# Nanobody replacements at a helical site on Mini-ribonuclease 3

The site on bacterial Mini-ribonuclease 3 posed a problem of mixed chemistry. Its helices and adjoining loops placed leucines and a cysteine among glutamates, an aspartate and arginines, so a binder had to cover nonpolar surface while accommodating charged groups that are costly to take out of water. All structures and outcomes described here were computed, and none was measured.

Target sequence: MRETGHSSADPRLLSPLTLAFLGDAVYELCARQRIVDEGNRPVNEMHRRTVSLVNAGAQSGAFERISELLTDEELAVYKRGRNANASSVPKHADIADYRRATGVEALFGYLYIKGEIDRINQLFELANCAGEG

Starting nanobody (VHH) sequence: QLQLVESGGGLVQPGGSLRLSCEASGFTVSDNVMGWYRQAPGKQRELVAFIHKSGTTNYADSVKGRFTISRDNAKNTVYLQMNSLRPEDTAIYYCAAFRKGRDTAEYYWGKGTPVTVSS

Predicted complex (target, then binder):
Amino acid sequence: MRETGHSSADPRLLSPLTLAFLGDAVYELCARQRIVDEGNRPVNEMHRRTVSLVNAGAQSGAFERISELLTDEELAVYKRGRNANASSVPKHADIADYRRATGVEALFGYLYIKGEIDRINQLFELANCAGEG
Amino acid sequence: QLQLVESGGGLVQPGGSLRLSCEASGFTVSDNVMGWYRQAPGKQRELVAFIHKSGTTNYADSVKGRFTISRDNAKNTVYLQMNSLRPEDTAIYYCAAFRKGRDTAEYYWGKGTPVTVSS
Repeated sequence: MRETGHSSADPRLLSPLTLAFLGDAVYELCARQRIVDEGNRPVNEMHRRTVSLVNAGAQSGAFERISELLTDEELAVYKRGRNANASSVPKHADIADYRRATGVEALFGYLYIKGEIDRINQLFELANCAGEG
Repeated sequence: QLQLVESGGGLVQPGGSLRLSCEASGFTVSDNVMGWYRQAPGKQRELVAFIHKSGTTNYADSVKGRFTISRDNAKNTVYLQMNSLRPEDTAIYYCAAFRKGRDTAEYYWGKGTPVTVSS
């Protein structure tokens, strides 16, 4: 397991779906860490809270909060993930939400491979600030 | 060249109100995502609120319902209206501007304005 997210592969050469594969785990780790930081809870409640942060709709809304904060490079990675042609979309998923979620995961996978852990934490915080108006 | 100047901090009793101002020079507030952060002694700087170019606002859970971020584009100024203040809100408050680059994000910070909430 890599300590700092180092990789021998240039992340700019990885496919967006490969980046999203990794980024799914990275984003979920951020979500789980936030939930743990809030204190002990029954494990089933922690799972429900995790799902509420990482589902496609939530990730799509999270992108809207950070879209204007992305560098040109970061936005390009997001768009590659959003525009990637996945072999299937989950039944009952909003296709736009699913695609945006894949973009977010590709971005987080990209940043992780680059070792940009502080940037990951910054973007996750901004993306998941209190959104209920 | 680029400057953010905060004002409006001070000493206030719990339950009181303050309005912080952040005047920008060298760039236009409406062309940037603008925000407020705070740092209490011995703690990391934390997000309080931010306002998108479109005017959409977002808040940290700890201040939602009590604080309001706004801007006045004619004065090139961002505000933080703080109501129902609590001792926990004691911190130095910083105005921030996000200016994105090709490969890096750049946050510009003011010098901060101290807010003390105590009985």

Residues are numbered sequentially along each chain, without an antibody numbering scheme. In the starting model, binder V33, L47, F50 and F98 lay against a surface that included target L69, L126 and C129. The binder's CDR2 loop met target R65 and E68, while CDR3 ran alongside target L70 to E73. Each round made one replacement in the parent sequence, meaning the best design up to that point, and was judged against it.

## Round 1: Y59T

Binder Y59, in CDR2, formed a backbone-to-backbone hydrogen bond with target A130. With threonine in its place, predicted affinity increased, and Y59T entered the parent sequence. T59 kept the same bond, so the contacts did not explain the gain. A smaller, β-branched side chain may have suited the local backbone.

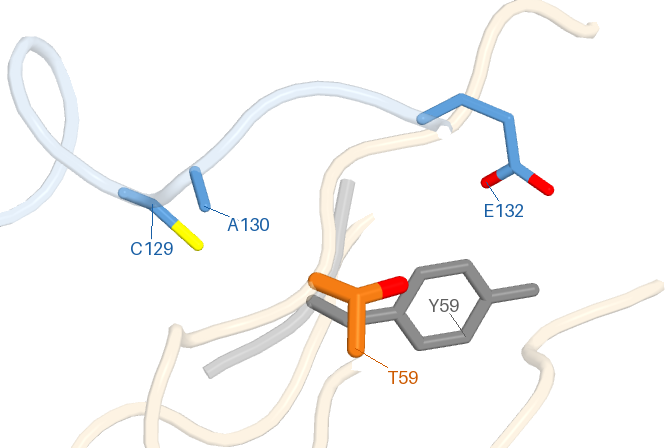
Y59T near target C129, A130 and E132, with the old side chain in gray, the new one in orange and target residues in blue. Throughout, dashed lines are the polar contacts of just the one model drawn; the text goes by what most predictions agree on, which may be fewer bonds.

## Round 2: R102Y

Tyrosine replaced R102 of CDR3, whose backbone was hydrogen-bonded to the backbone of target D72 and E73. Predicted binding was reduced, and arginine stayed. The variant could not be placed reliably on the target. One plausible cost was the loss of a positive charge beside these acidic residues.

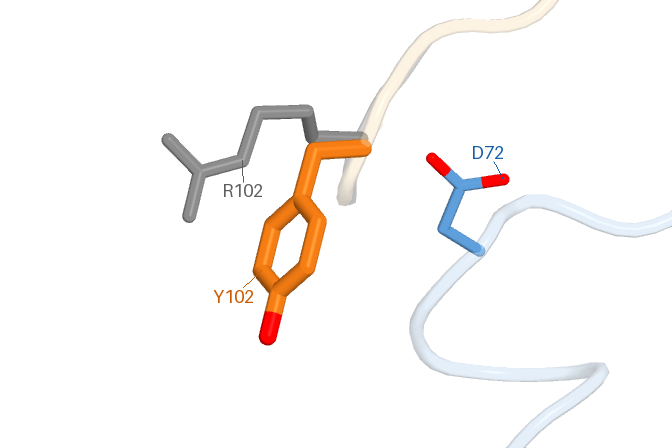
R102Y shown with target D72.

## Round 3: S54M

S54 in CDR2, which only grazed target E68, was changed to methionine. The replacement was predicted to be severely damaging and was dropped. No dependable model of the complex emerged, and the serine's marginal contact offered little explanation for so large an effect.

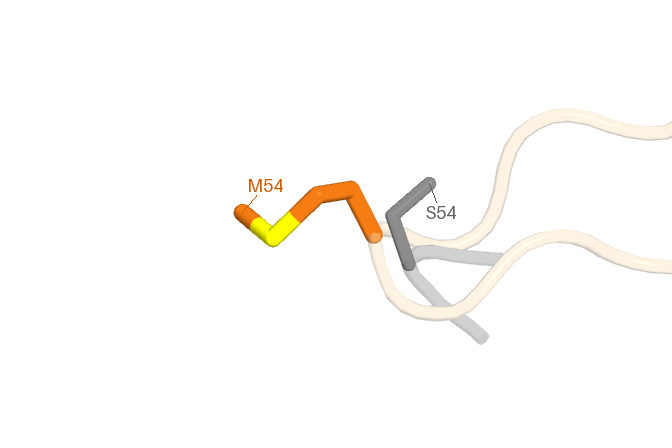
S54M, with no target residue near enough to be drawn.

## Round 4: T59V

Binder T59, bonded through its backbone to target A130, became valine, which has a similar shape but no hydroxyl. Predicted binding was essentially unchanged, so the parent sequence kept threonine. V59 preserved the bond and rested against target E132, while binder T57 gained a backbone hydrogen bond to that glutamate. These additions brought no clear benefit, and the hydroxyl appeared dispensable.

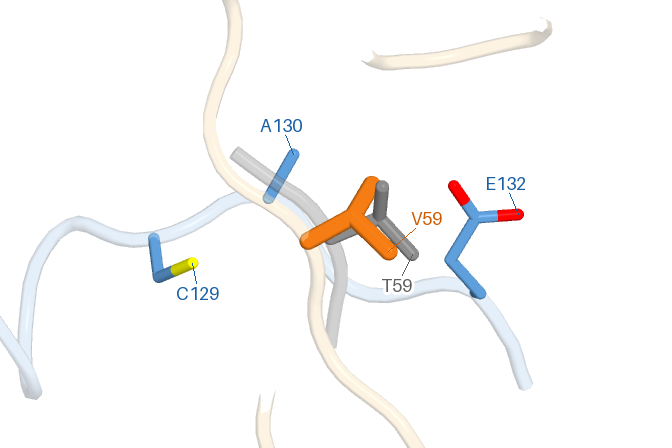
T59V beside target C129, A130 and E132.

## Round 5: F50W

In the parent sequence, F50 of CDR2 packed against target R65, L126 and C129. When it became tryptophan, the modelled interface deteriorated sharply, and phenylalanine was retained. The variant's binding geometry was uncertain, but the larger ring system may not have fitted the space between these residues.

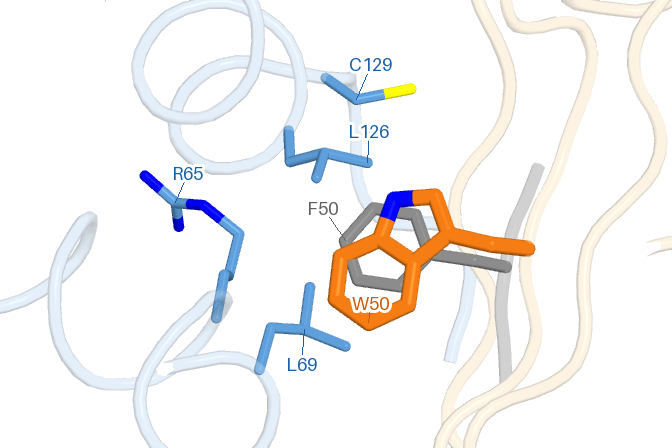
F50W among target R65, L69, L126 and C129.

## Round 6: R102L

Leucine was tried at binder R102, where the main chain paired with target D72 and E73. The variant was far inferior by the score and was set aside. It had no well-defined bound arrangement. Leucine and tyrosine both removed a positive charge, suggesting that arginine helped electrostatically even though its hydrogen bonds ran through the backbone.

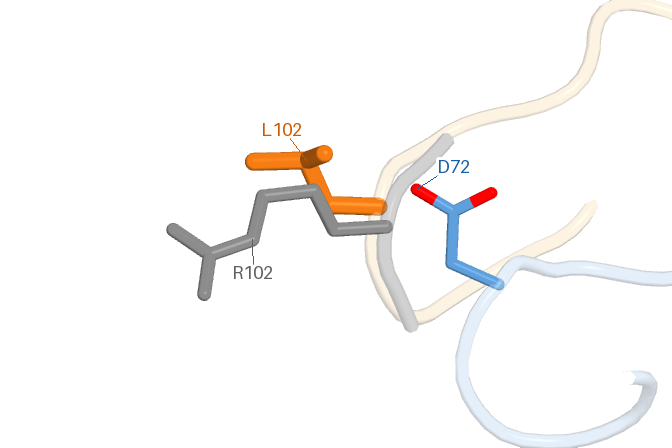
R102L next to target D72.

## Round 7: T104V

T104 in CDR3, in glancing contact with target T71, was replaced by valine. This was predicted to be tolerated, without a gain, and the parent sequence stood. V104 touched T71 just as lightly, while binder F98 lost its packing against target L126. The threonine hydroxyl probably contributed little at this peripheral position.

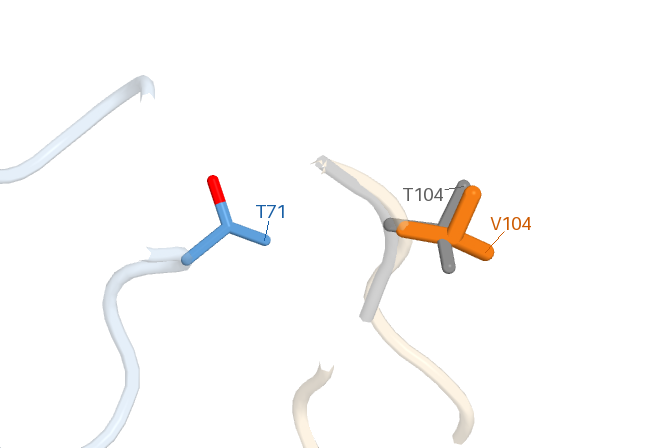
T104V with target T71.

## Round 8: R99F

Phenylalanine replaced R99, a CDR3 residue with no persistent target contact. The variant was superior by the score, and R99F was carried forward alongside Y59T. F99 likewise made no lasting contact. Elsewhere, a salt bridge from binder D61 to target R34 and a hydrogen bond from binder Y107 to target Q122 disappeared. The contacts therefore left the gain unexplained, though an effect on loop shape was possible.

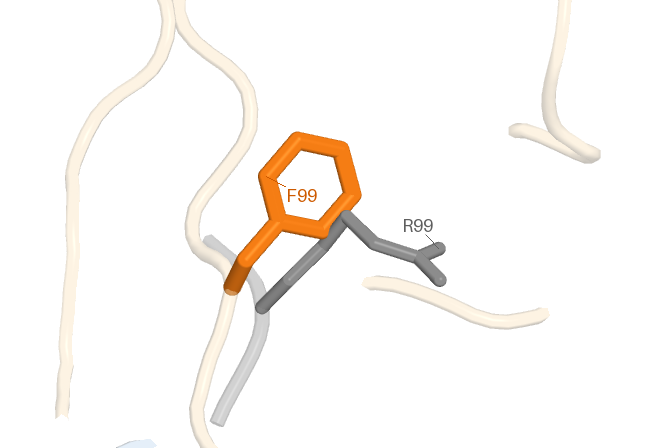
R99F, with no target residue within drawing range.

## Round 9: Y107S

The ring of Y107 in CDR3 lay against target Q122 and was exchanged for the short side chain of serine. The modelled interface improved, making Y59T/R99F/Y107S the parent sequence. S107 only brushed Q122. Less contact was thus favored here, perhaps because the ring had crowded the polar glutamine or constrained the loop.

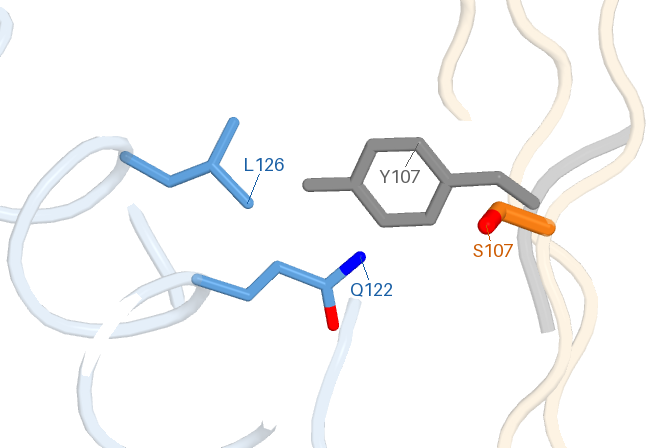
Y107S near target Q122 and L126.

## Round 10: K100H

K100 in CDR3 packed along target L70 and T71, hydrogen-bonded to the L70 backbone and formed a salt bridge with target D72. On replacement by histidine, predicted affinity decreased, so lysine remained. H100 contacted target L69, L70 and T71 and bonded to the backbone of E68 and L70, but the salt bridge was gone. The new contacts of a shorter, mostly neutral side chain apparently could not make up for that charge pair.

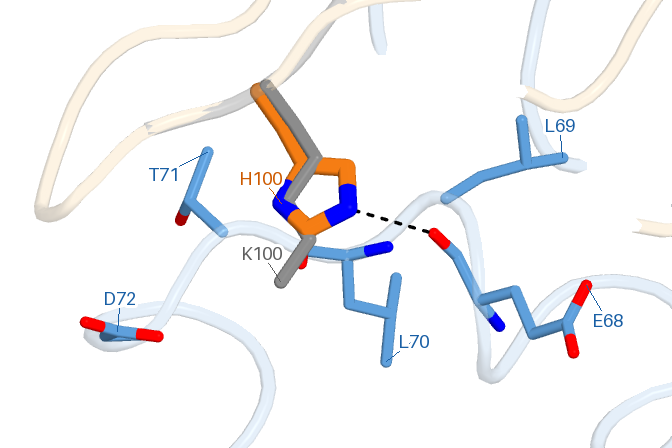
K100H alongside target E68, L69, L70, T71 and D72.

## Round 11: F50S

Serine replaced binder F50, removing the ring that met target R65, L126 and C129. Predicted binding was greatly reduced, and the replacement was not kept. Modelling gave no trustworthy placement. A small polar side chain presumably left the target's leucine and cysteine poorly covered.

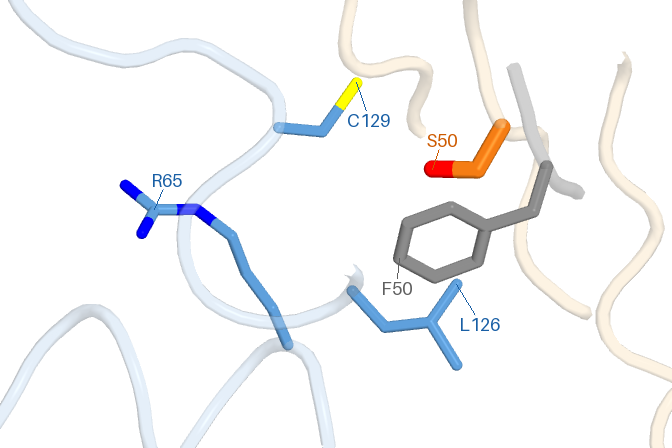
F50S with target R65, L126 and C129.

## Round 12: K100W

Binder K100, which lay along target L70 and T71 and paired with D72, was changed to tryptophan. Predicted affinity decreased steeply, leaving the parent sequence as it was. New contacts could not be assigned with confidence. As with histidine, losing the charge was a likely cost, possibly compounded by a bulky, rigid ring.

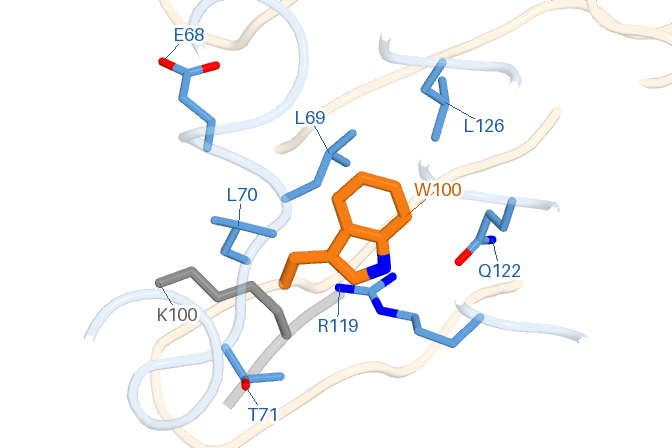
The K100W variant laid onto the parent's pose, with target E68, L69, L70, T71, R119, Q122 and L126.

## Round 13: S54K

Lysine took the place of binder S54, at the fringe of target E68. The variant was about level by the score, and serine was kept. K54 scarcely touched E68 and formed no salt bridge, while binder H52 lost its hydrogen bond to that glutamate. Since lysine is also long, size alone seemed an unlikely cause of the methionine result. The position may instead have favored polar side chains.

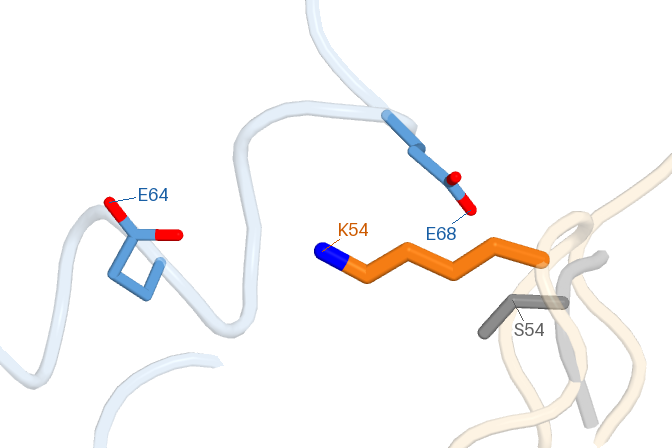
S54K near target E64 and E68.

## Round 14: G101L

G101 in CDR3, whose main chain was hydrogen-bonded to that of target D72, became leucine. The modelled interface deteriorated badly, and glycine stayed. L101 had no stable target contact, binder K100 lost its salt bridge, and binder R102 lost its backbone bonds to target D72 and E73. Binder D103 also came close to the like-charged D72. Glycine probably allowed a close approach or backbone conformation on which its neighbors depended.

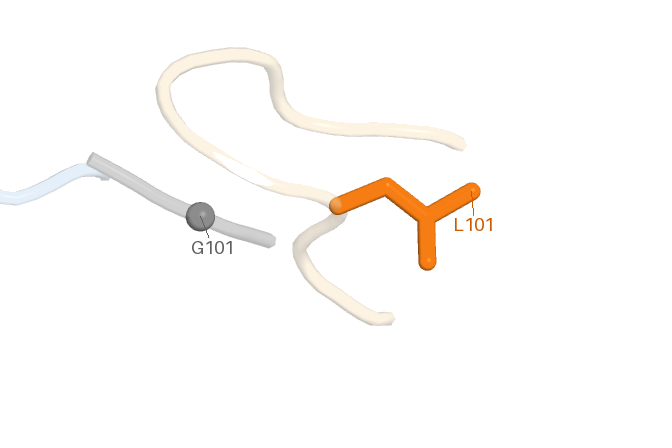
G101L with the old binder laid onto the new pose, and no target residue close enough to be drawn.

## Round 15: F50L

Leucine was substituted for binder F50 at its contact with target R65, L126 and C129. The change was predicted to be strongly damaging and was discarded. L50 reached only L126, and the hydrogen bond from binder H52 to target E68 was lost. Hydrophobicity alone seemed insufficient without the reach and flat face of the phenyl ring.

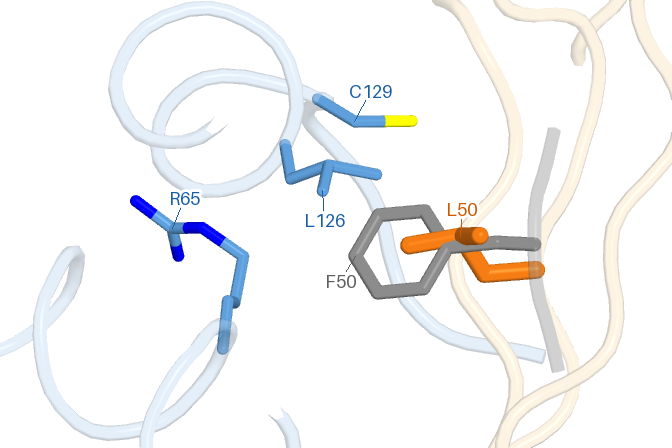
F50L beside target R65, L126 and C129.

## Round 16: A105E

A105 in CDR3, lightly touching target T71 and R119, was replaced by glutamate. Predicted affinity decreased greatly, so alanine was retained. No reliable complex was obtained to show whether glutamate could pair with R119. Its added bulk, or its charge near the target's acidic residues, may have been responsible.

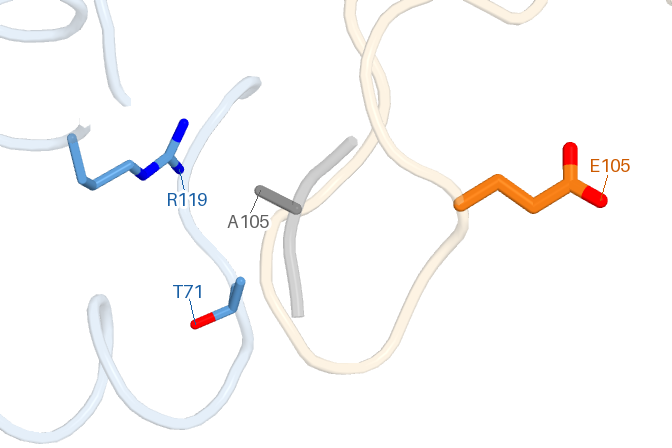
The A105E variant overlaid on the parent's pose, with target T71 and R119.

## Round 17: F50N

Binder F50, seated against target R65, L126 and C129, was changed to asparagine. By the score this variant was far inferior, and the parent sequence was unaltered. Its position on the target remained unresolved. A short polar amide was probably a poor substitute for the ring, in keeping with a preference for both nonpolar character and a particular shape.

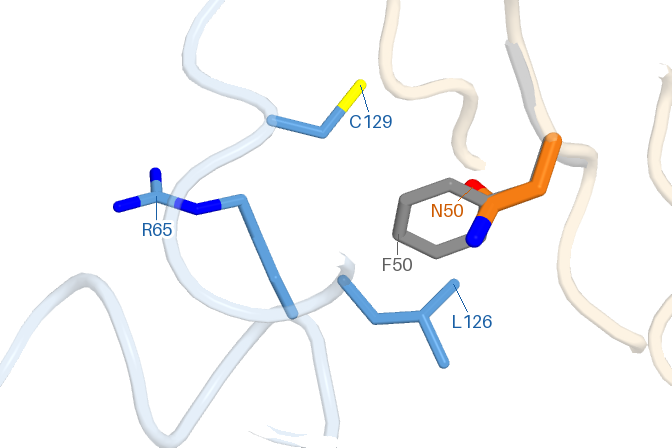
The F50N variant placed on the parent's pose, with target R65, L126 and C129.

## Round 18: S107L

Leucine replaced binder S107, which made only faint contact with target Q122. Predicted binding was reduced, and serine remained. L107 hardly touched Q122 either, although packing appeared between binder V33 and target E68 and between binder N58 and target G131. With both leucine and tyrosine ranked below serine, a small polar residue seemed to suit this position.

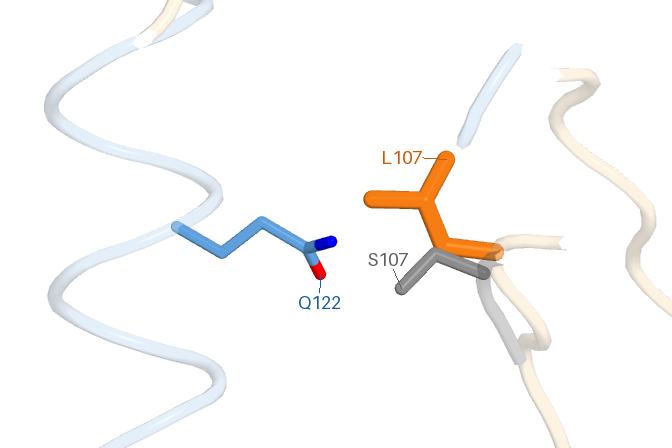
S107L shown with target Q122.

## The overall best design

The best design was Y59T/R99F/Y107S, which was far superior to the starting nanobody by the score.

Final sequence: QLQLVESGGGLVQPGGSLRLSCEASGFTVSDNVMGWYRQAPGKQRELVAFIHKSGTTNTADSVKGRFTISRDNAKNTVYLQMNSLRPEDTAIYYCAAFFKGRDTAESYWGKGTPVTVSS

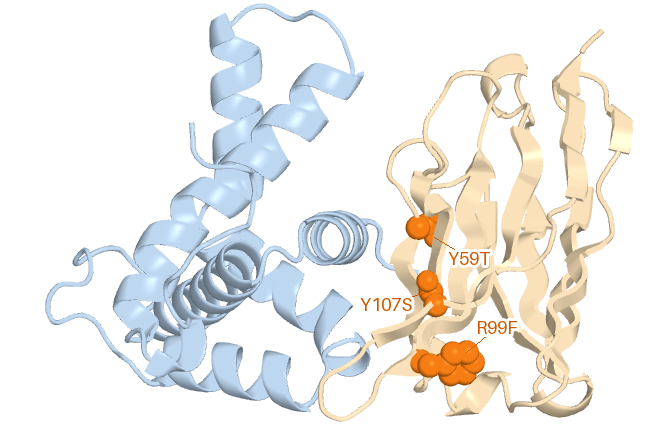
The whole final complex, with the target in pale blue, the binder in pale orange and the Y59T/R99F/Y107S side chains as orange spheres.

## What the predictions favored for this target

The predictions favored phenylalanine at binder position 50, spanning target R65, L126 and C129. Larger, aliphatic and polar replacements all fared much worse. Binder V33, L47 and F98 added nonpolar packing, while H52 and K53 hydrogen-bonded to target E68, although none of these positions was varied.

The other main anchor was binder K100, G101 and R102, running along target L70 to E73. Here the models preferred a lysine able to reach D72, a glycine compatible with backbone pairing, and an arginine beside the acidic residues. Removing either positive charge or replacing the glycine with leucine reduced predicted binding.

Around these anchors, the predictions favored threonine or valine over tyrosine at binder position 59, phenylalanine over arginine at 99, and serine over larger side chains at 107. None of the retained replacements added a direct contact of its own. Lysine at 54 and valine at 104 were tolerated, but the predictions argued strongly against methionine at 54 and glutamate at 105, even though the original residues there scarcely met the target.